# Shaping a minibinder for the methyltransferase RlmN

A phenylalanine in one of the target's loops offers both its ring and its backbone to the starting binder, a 94-residue miniprotein. The target is the probable dual-specificity RNA methyltransferase RlmN from Anaerococcus. All structures and binding effects here are computed, and none has been tested experimentally.

Target: MKDKLNDKSIKELEEIFTKEGYQKFRAKQVYRQIHVNKVNDFKLMSDLSKDMREKLSEKYDFPKMKVEKEFVSELDSTKKYLFSLADGNIIEAVFMDYDKRKTICISSQVGCRMGCKFCASTKNGRERNLSAGELIEEVYALERLNGDINNIVIMGIGEPLDNYENIRKFIEIITDEKGRNLSHRSITLSTSGLSPMIRKLADSGLDVNLAVSLHYADDDKRRKFMPIANKYSIESLMEATDYYLDRTKRRVSFEYVVIDGVNNLDSDVSNLTSLLKGKNVHINLIPLNPIEEFSYDRPKSTALRDFRDKLLKKKLNATIRKSMGSDIDASCGQLRNNYAR

Starting binder: MRRRGYSVSLRLYSYQSLSFRPMNVIILRIRRRGREYVVVGMEPFFNLREFIEEMRRIFEELKGDLEELYRELEELVRRLFERVFGRDSRYRRR

A model of the two together, with the target as the first chain:
């Protein structure tokens, strides 16, 4: 398997080229072709000699991504993609053009929610992390399809911070001013609450936005419904996010799925106030959408808004997440729900 | 079931993750004697074993002749889990 060049910093590329007898400026030419022009084939690097392109292609190549499926929303600008990787694994990605921002949501790990025809190679049941080069190519593949983006959400099946080293390298390269030059402020990394890794990220200098899956304001509830809470308490999580806030200039966002009668009580308002008041944080309130019901109970239509209003009265920064691409939620995972009944 | 001094609902919901990907949530609500008991299984955090264990704990607290109802609900939850998660590679890995 050939080594990849798209996961090399400019300094690393200069070292490689010097050892192979090329001048340093040749590394800068290749770096610009990869990260400014988004070229993923040496044959297309017309500013290099034919001999140089041939020699490089004998030792190096690029990650490749093929579109297996595209789902296009009729309600908004949302597009969902299934890409196949060179090893046949499938990943999911999303593109949105909303509020004057072109945002992509990228996977950090291989996987698909369907064990179906699209994901035949993943039926071996093996999950793997994406390499830094694969993360970079995921962005550029989406940009070739949709134009340059200006906002990235790093999320995946599982926990993105379990892929820390590849994500660190990816962010360093994608934010390099001599390359793609994306702002650190335009990157959000999602985590379910790996407190030690949040601290490590805070010390890294990457200074990206952080989104934390909180969902419950007290540990008794959280431990019942989120197994991660048995390992990392809310206290541990708050200490880690306080450290993140102190070491970076980035806001921390907390994800909170509102479950009427469970996590939207006055005691939850008091707990969230105690944990979060006065901090540079945001609470992202997420609605539940009914699918199927085996009861005569009616859900209260104002519960989500009422909870938000109570939090605002306590001077917490809480907003309700807007739905995007809801008409194409019938992707691989949602198709299973609709037809498997 | 209402004539036995309790009410039960089992509901399937979704929410959109940060990537706007639909995530499944299963909620069981049991009301008896003015009290409400709730069991929540929320993707990606859902664990069937833990969901079933909490159900059993609640039914042990409820006391009375409810074993048949418990068995019916457990079977329903297991079938719902298989329908919703049975094809997801993450949950097939055990």
């Amino acid at each position: 398997m050939k080594d990849k060049l798209n996961d090399k910093s400019i300094k690393e590329l200069e070292e490689i080229f010097t050892k192979e007898g090329y001048q340093k400026f040749r590394a800068k030419q290749v770096y610009r072709q990869i990260h400014v022009n988004k070229v993923n084939d040496f044959k297309l690097m017309s500013d290099l000699s034919k001999d140089m392109r041939e020699k490089l292609s004998e030792k190096y190549d690029f990650p490749k991504m093929k579109v297996e499926k595209e789902f296009v929303s009729e309600l908004d600008s949302t597009k969902k993609y299934l890409f196949s990787l060179a090893d046949g694994n499938i990943i999911e990605a999303v593109f949105m053009d909303y509020d004057k921002r072109k945002t992509i949501c990228i996977s950090s790990q291989v996987g698909c929610r369907m064990g179906c025809k699209f994901c035949a190679s993943t039926k071996n049941g093996r999950e793997r992390n994406l390499s830094a080069g694969e993360l970079i190519e995921e962005v550029y593949a989406l940009e070739r399809l949709n134009g340059d983006i200006n906002n990235i959400v790093i999320m995946g099946i599982g926990e993105p911070l379990d892929n820390y080293e590849n994500i660190r390298k990816f962010i360093e390269i994608i934010t390099d001013e001599k390359g793609r030059n994306l702002s650190h402020r335009s990157i959000t990394l999602s985590t379910s609450g790996l407190s030690p890794m949040i601290r490590k990220l805070a010390d890294s200098g990457l200074d990206v936005n952080l989104a934390v899956s909180l969902h419950y304001a007290d540990d008794d509830k959280r431990r019942k419904f989120m197994p991660i809470a048995n390992k990392y308490s809310i206290e541990s999580l708050m200490e880690a996010t306080d450290y993140y806030l102190d070491r970076t200039k980035r806001r921390v966002s907390f994800e909170y799925v509102v479950i009427d009668g469970v996590n939207n009580l006055d005691s939850d308002v008091s707990n969230l106030t105690s944990l979060l008041k006065g901090k540079n944080v945001h609470i992202n309130l997420i609605p539940l959408n009914p699918i199927e019901e085996f009861s005569y109970d009616r859900p209260k239509s104002t519960a989500l808004r009422d909870f938000r209003d109570k939090l605002l009265k306590k001077k917490l920064n809480a907003t309700i997440r807007k739905s995007m691409g809801s008409d194409i939620d019938a992707s691989c995972g949602q198709l299973r729900n609709n037809y498997a009944r | 079931m209402r004539r036995r001094g309790y009410s039960v609902s089992l509901r399937l919901y979704s929410y959109q993750s940060l990537s706007f990907r639909p995530m499944n949530v299963i909620i069981l609500r049991i009301r008896r004697r003015g009290r409400e008991y709730v069991v929540v299984g929320m993707e990606p955090f859902f664990n069937l074993r833990e969901f079933i264990e909490e159900m059993r704990r609640i039914f042990e607290e409820l006391k009375g002749d409810l074993e048949e109802l418990y068995r019916e609900l457990e079977e329903l939850v297991r079938r719902l889990f298989e329908r919703v998660f049975g094809r997801d590679s993450r949950y097939r890995r055990r």

Every swap changes the binder, and each step is compared with the best design so far.

## 1. L10R and Y13L

In the first strand, Leu10 pairs backbones with that phenylalanine, target Phe294, while Tyr13 rests on target Leu288, Asn289 and Pro290. What do L10R and Y13L do to the complex's strength?

They are predicted to weaken it greatly. No reliable pose emerges, so neither swap can be singled out.

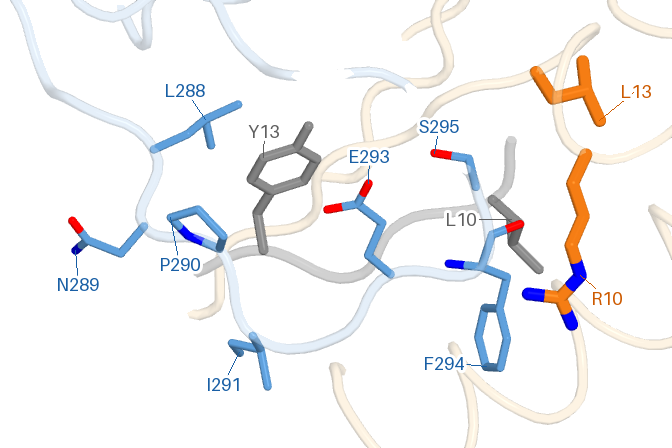
Y13L and L10R overlaid on the earlier pose near target Leu288 and Phe294, with old side chains gray, new ones orange and target residues blue. Only one of the repeated predictions is pictured each time, with dashes for its possible hydrogen bonds; the text follows the consensus of the predictions, so the two can differ.

## 2. P22R

Pro22, in the second strand, leans on target Asp329. Does the P22R variant bind more tightly or more loosely?

Neither: predicted binding is about the same, so proline stays. Arginine touches Asp329 without forming a salt bridge.

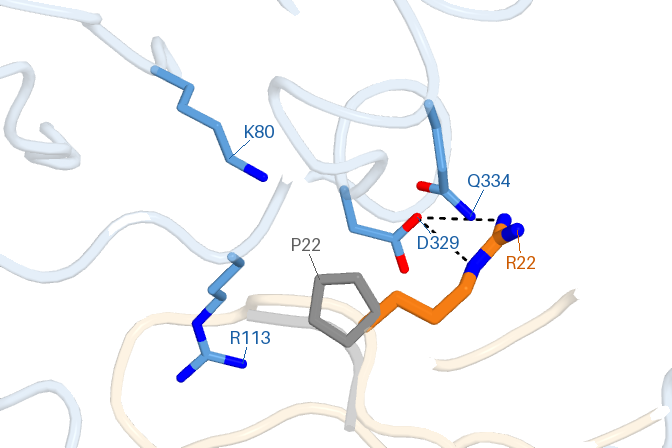
P22R near target Arg113 and Asp329.

## 3. L12Y

First-strand Leu12 touches target Ile291 and Glu292 and pairs with their backbone. Would L12Y raise or lower binding?

It is expected to change little, and leucine stays. Tyrosine makes the same contacts, perhaps because backbone pairing matters most here.

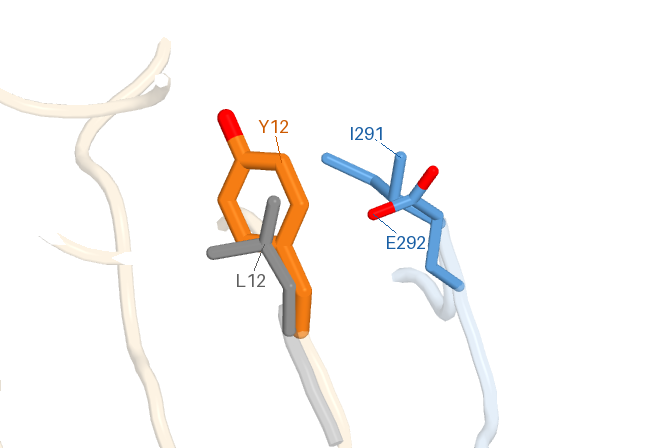
L12Y beside target Ile291 and Glu292.

## 4. R11A and F45Y

First-strand Arg11 touches target Glu293 and hydrogen-bonds to Ser295 and Asp297. Binder loop residue Phe45 meets target Ser192, His215 and Met226. Where does the R11A, F45Y variant land?

Above the starting design in predicted binding, so both swaps carry forward. Ala11 keeps only Glu293, and Tyr45 keeps His215 and Met226. These contacts do not explain the gain or assign it to either swap.

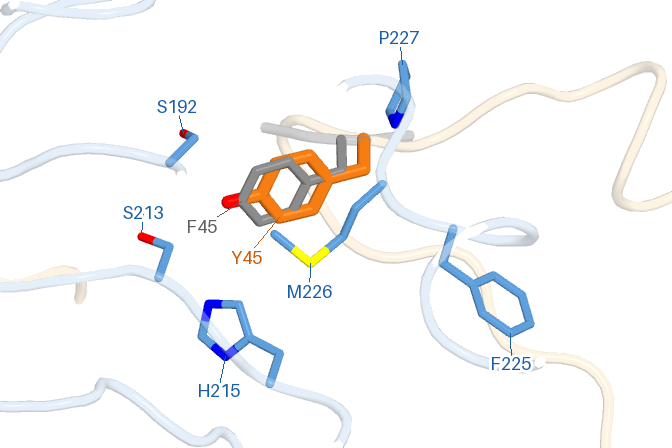
F45Y near target Ser213, His215 and Met226.

## 5. Y13M and R83F

Tyr13 lies against target Leu288 through Pro290. Second-helix Arg83 salt-bridges target Glu292 and contacts Asn338 and Tyr339. Should Y13M with R83F enhance or reduce affinity?

The pair is expected to reduce it. Methionine keeps tyrosine's partners, but Phe83 finds no lasting contact and the binder shifts. The lost salt bridge may contribute.

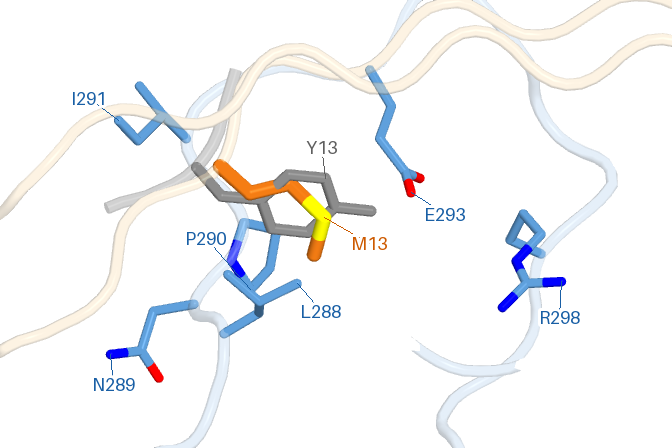
Y13M beside target Leu288, Asn289 and Pro290.

## 6. S19A, P22R, R90P and R92Y

In the binder's loops, Ser19 touches target Cys105 and Met155, Arg90 touches target Ile157, and Arg92 has no steady partner. Pro22 contacts target Arg113 and Asp329. How do S19A, P22R, R90P and R92Y affect recognition?

Predicted recognition improves, and all four are kept. Arg22 now salt-bridges target Asp329, pairs with its backbone and reaches Ser326 and Ala330. Ala19 retains serine's partners, Pro90 grazes target Cys112, and Tyr92 remains unengaged. The new bridge may help, but P22R alone is neutral in step 2, so credit belongs to the combination.

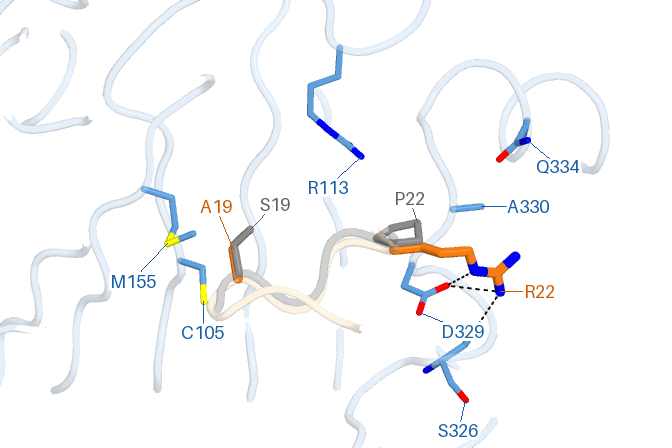
P22R and S19A near target Cys105, Met155 and Asp329.

## 7. A11R, R22E, Y45F and D88N

Ala11 touches target Glu293, Arg22 bridges to target Asp329, and Tyr45 now hydrogen-bonds to target Ser213 and His215. Loop residue Asp88 brushes target Gly115. What do A11R, R22E, Y45F and D88N do to the complex?

They weaken it sharply in the prediction. Glu22 puts negative charge beside Asp329, and Phe45 lacks tyrosine's hydrogen bonds. Those changes plausibly outweigh Arg11's restored bond to target Ser295.

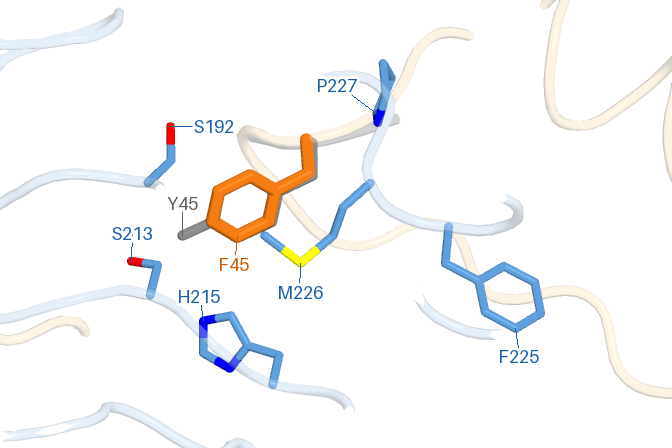
Y45F near target Ser213, His215 and Met226.

## 8. V8H

First-strand Val8 only skims target Ser295. Does V8H make binding tighter or looser?

Tighter, as modelled, and the swap is kept. His8 hydrogen-bonds to Ser295 through its own backbone, so the benefit may come from how the strand settles.

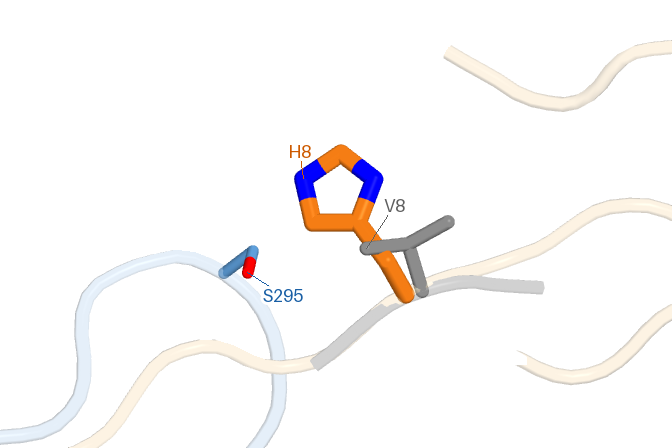
V8H beside target Ser295.

## 9. Y45H

Tyr45 hydrogen-bonds to target Ser213 and His215 and rests against Met226. Would Y45H raise or lower binding?

It is predicted to lower it. Histidine touches target Met226 and Pro227, both hydrogen bonds disappear, and the pose shifts. The shorter side chain probably cannot reach where tyrosine's hydroxyl does.

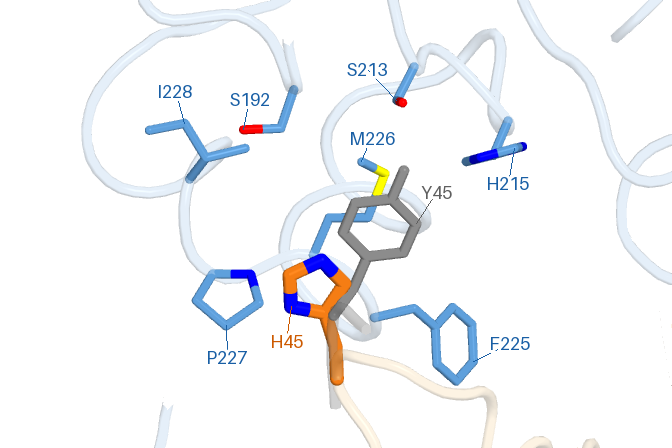
Y45H near target His215, Met226 and Pro227.

## 10. A11T and M42R

Ala11 touches target Glu293, and third-strand Met42 nestles against target His215 and Val257. Where does A11T with M42R land?

Far below the best design so far in predicted binding. Threonine keeps alanine's contact, but Arg42 turns to target Phe225. The binder shifts, and its Phe20 leaves target Met96 and Met324. Methionine's site probably suits a long charged side chain poorly.

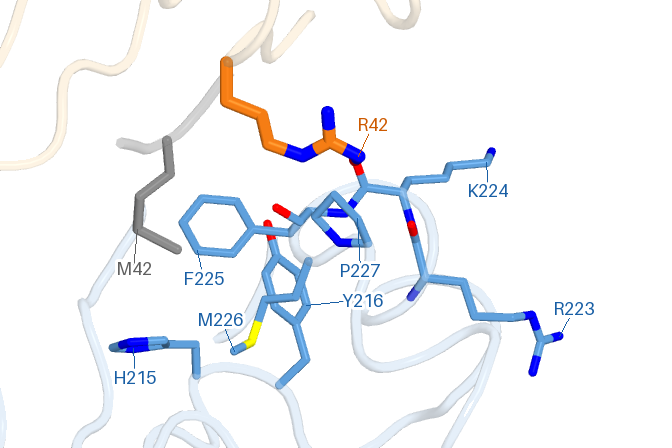
M42R near target His215 and Phe225.

## 11. V38L and E43R

Third-strand Val38 meets target Val262, while loop residue Glu43 salt-bridges target Arg113. Are V38L and E43R together affinity-enhancing or affinity-reducing?

They are expected to be strongly reducing. With no dependable pose, repulsion between the two arginines is only a plausible guess, and leucine's extra bulk may also matter.

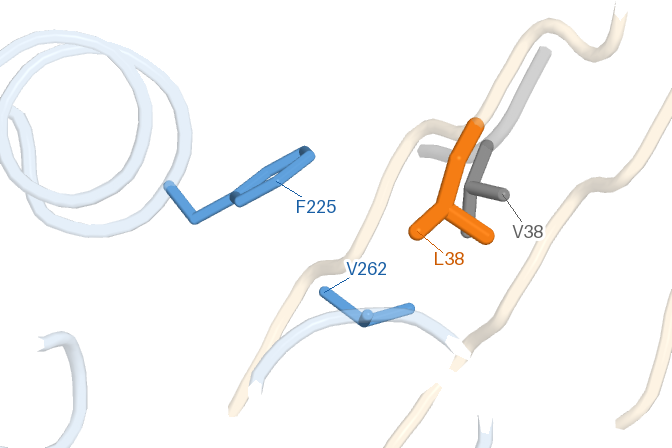
V38L overlaid on the earlier pose near target Phe225 and Val262.

## 12. L10I, Q16F, I27E and L80M

Leu10 and second-helix Leu80 both touch target Phe294. First-strand Gln16 hydrogen-bonds to target Arg321, Met324 and Asp329, and second-strand Ile27 grazes target Ile259 and Leu288. How does recognition respond to L10I, Q16F, I27E and L80M?

Predicted recognition suffers badly, and the binder cannot be placed reliably. Phenylalanine cannot supply glutamine's side-chain hydrogen bonds, and glutamate would bring charge near hydrophobic residues; either could contribute.

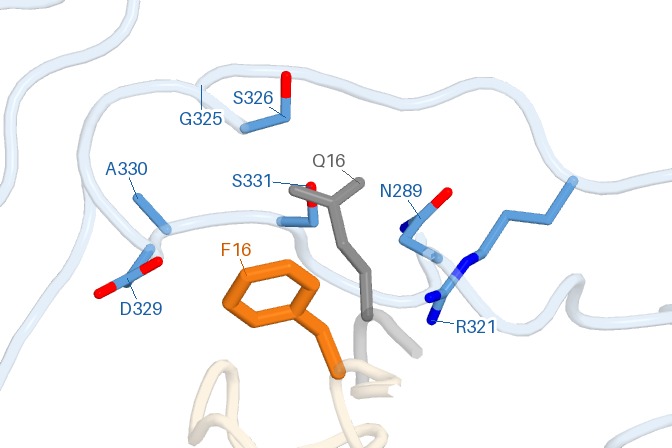
Q16F near target Arg321 and Asp329.

## 13. A11L and Q16K

Ala11 sits against target Glu293, and Gln16 hydrogen-bonds to target Asp329. What do A11L and Q16K do to the complex's strength?

The computed strength falls steeply, although Lys16 salt-bridges Asp329. Leu11 moves to target Tyr296, and backbone pairing is lost between Leu10 and target Phe294 and between Arg22 and target Asp329. The added bridge apparently cannot repay those losses.

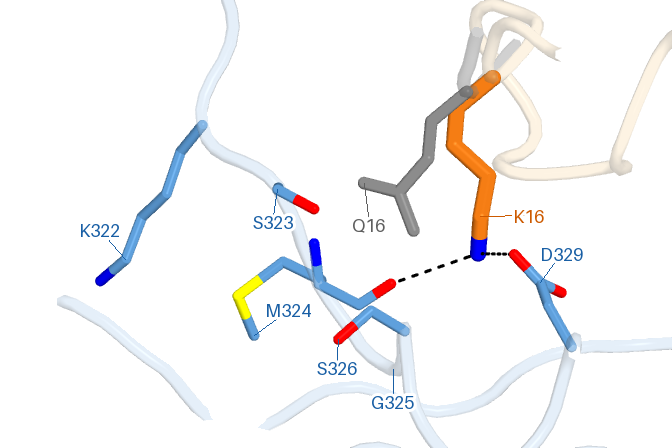
Q16K near target Met324 and Asp329.

## 14. L10P and R21G

Leu10 pairs with target Phe294. Second-strand Arg21 salt-bridges target Glu92 and hydrogen-bonds to target Ser107. Does the L10P, R21G variant bind more tightly or more loosely?

Far more loosely, by prediction, and in a different pose. Pro10 loses steady contact, while Gly21 pairs with target Ser331. Proline lacks the amide hydrogen used in strand pairing and glycine cannot form a salt bridge, so both may release anchors.

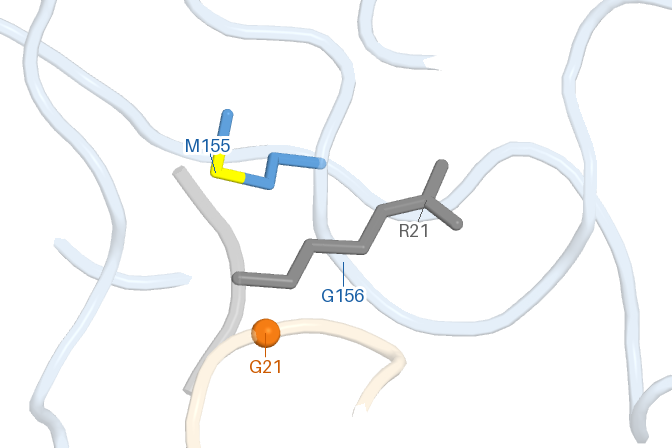
R21G near target Met155 and Gly156, with the old binder overlaid on the new pose.

## 15. L12D, F20L, E43F and E50Q

Leu12 lies on target Ile291, and second-strand Phe20 on target Met96 and Met324. Glu43 bridges to target Arg113, and first-helix Glu50 touches target Pro227. Would L12D, F20L, E43F and E50Q raise or lower binding?

They are predicted to lower it greatly, leaving no trustworthy pose. Poorer hydrophobic packing and the missing salt bridge are both possible causes.

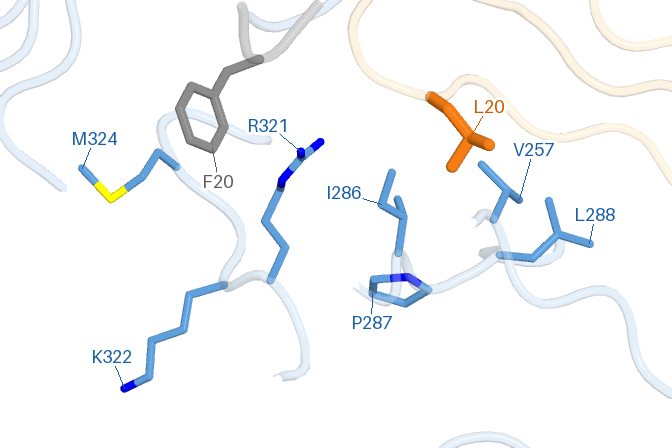
F20L overlaid on the earlier pose near target Arg321 and Met324.

## 16. A11R, R22P, E54A and P90R

Ala11 touches target Glu293, Arg22 pairs with target Asp329, first-helix Glu54 salt-bridges target Lys224, and Pro90 brushes target Cys112. Where do A11R, R22P, E54A and P90R place the design?

Far below the best design so far in modelled binding. Arg11 and Arg90 gain salt bridges to target Asp297 and Glu127, respectively, but Ala54 disengages and Pro22 loses the backbone pairing. Binder Gln16 and Tyr45 also lose hydrogen bonds. Again, new charge pairs seem unable to replace the existing network.

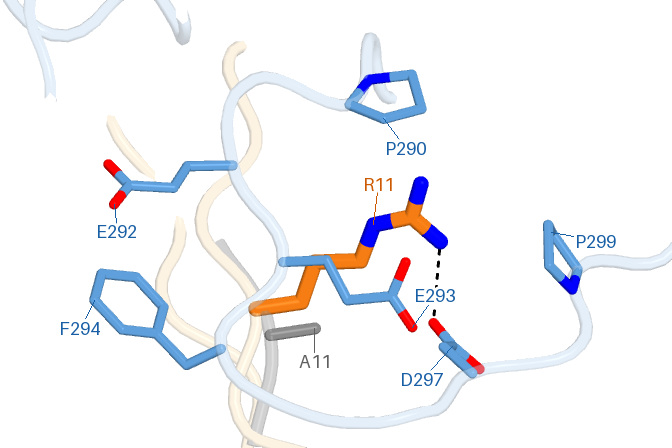
A11R near target Pro290, Glu293 and Asp297.

## What this target wants

The best design overall comes from step 8. It carries V8H, R11A, S19A, P22R, F45Y, R90P and R92Y, and is predicted to bind far better than the start.

Final binder: MRRRGYSHSLALYSYQSLAFRRMNVIILRIRRRGREYVVVGMEPYFNLREFIEEMRRIFEELKGDLEELYRELEELVRRLFERVFGRDSPYYRR

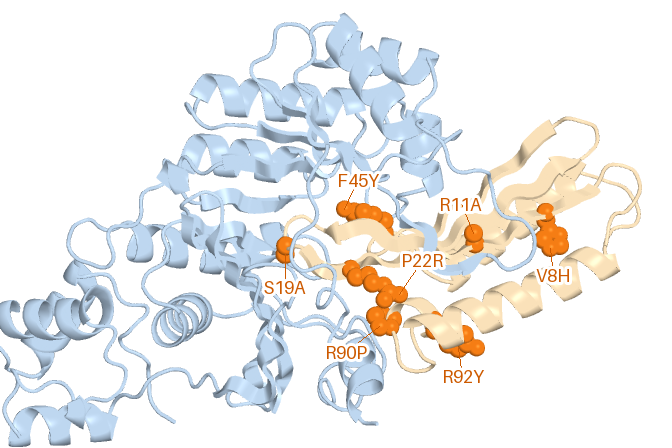
The final complex, with the target pale blue, the binder pale orange and side chains that differ from the start as orange spheres.

The predictions favor a binder strand that pairs through positions 10, 12 and 14 with the target stretch from Asn289 to Phe294. Histidine suits position 8, and position 12 accepts leucine or tyrosine. Position 45 favors tyrosine, whose hydroxyl can reach target Ser213 and His215.

Evidence elsewhere comes from combined swaps and is less certain. It favors a small Ala11, a neutral Gln16 alongside Arg22 at target Asp329, and hydrophobic side chains at binder positions 10, 20, 38 and 42. It also favors complementary charges: binder Arg21, Glu43, Glu54 and Arg83 facing target Glu92, Arg113, Lys224 and Glu292, respectively.

The predictions argue against proline in the pairing strand, charge at hydrophobic contacts, an acid at position 22 or a base at 43, and salt bridges gained at the expense of backbone pairing.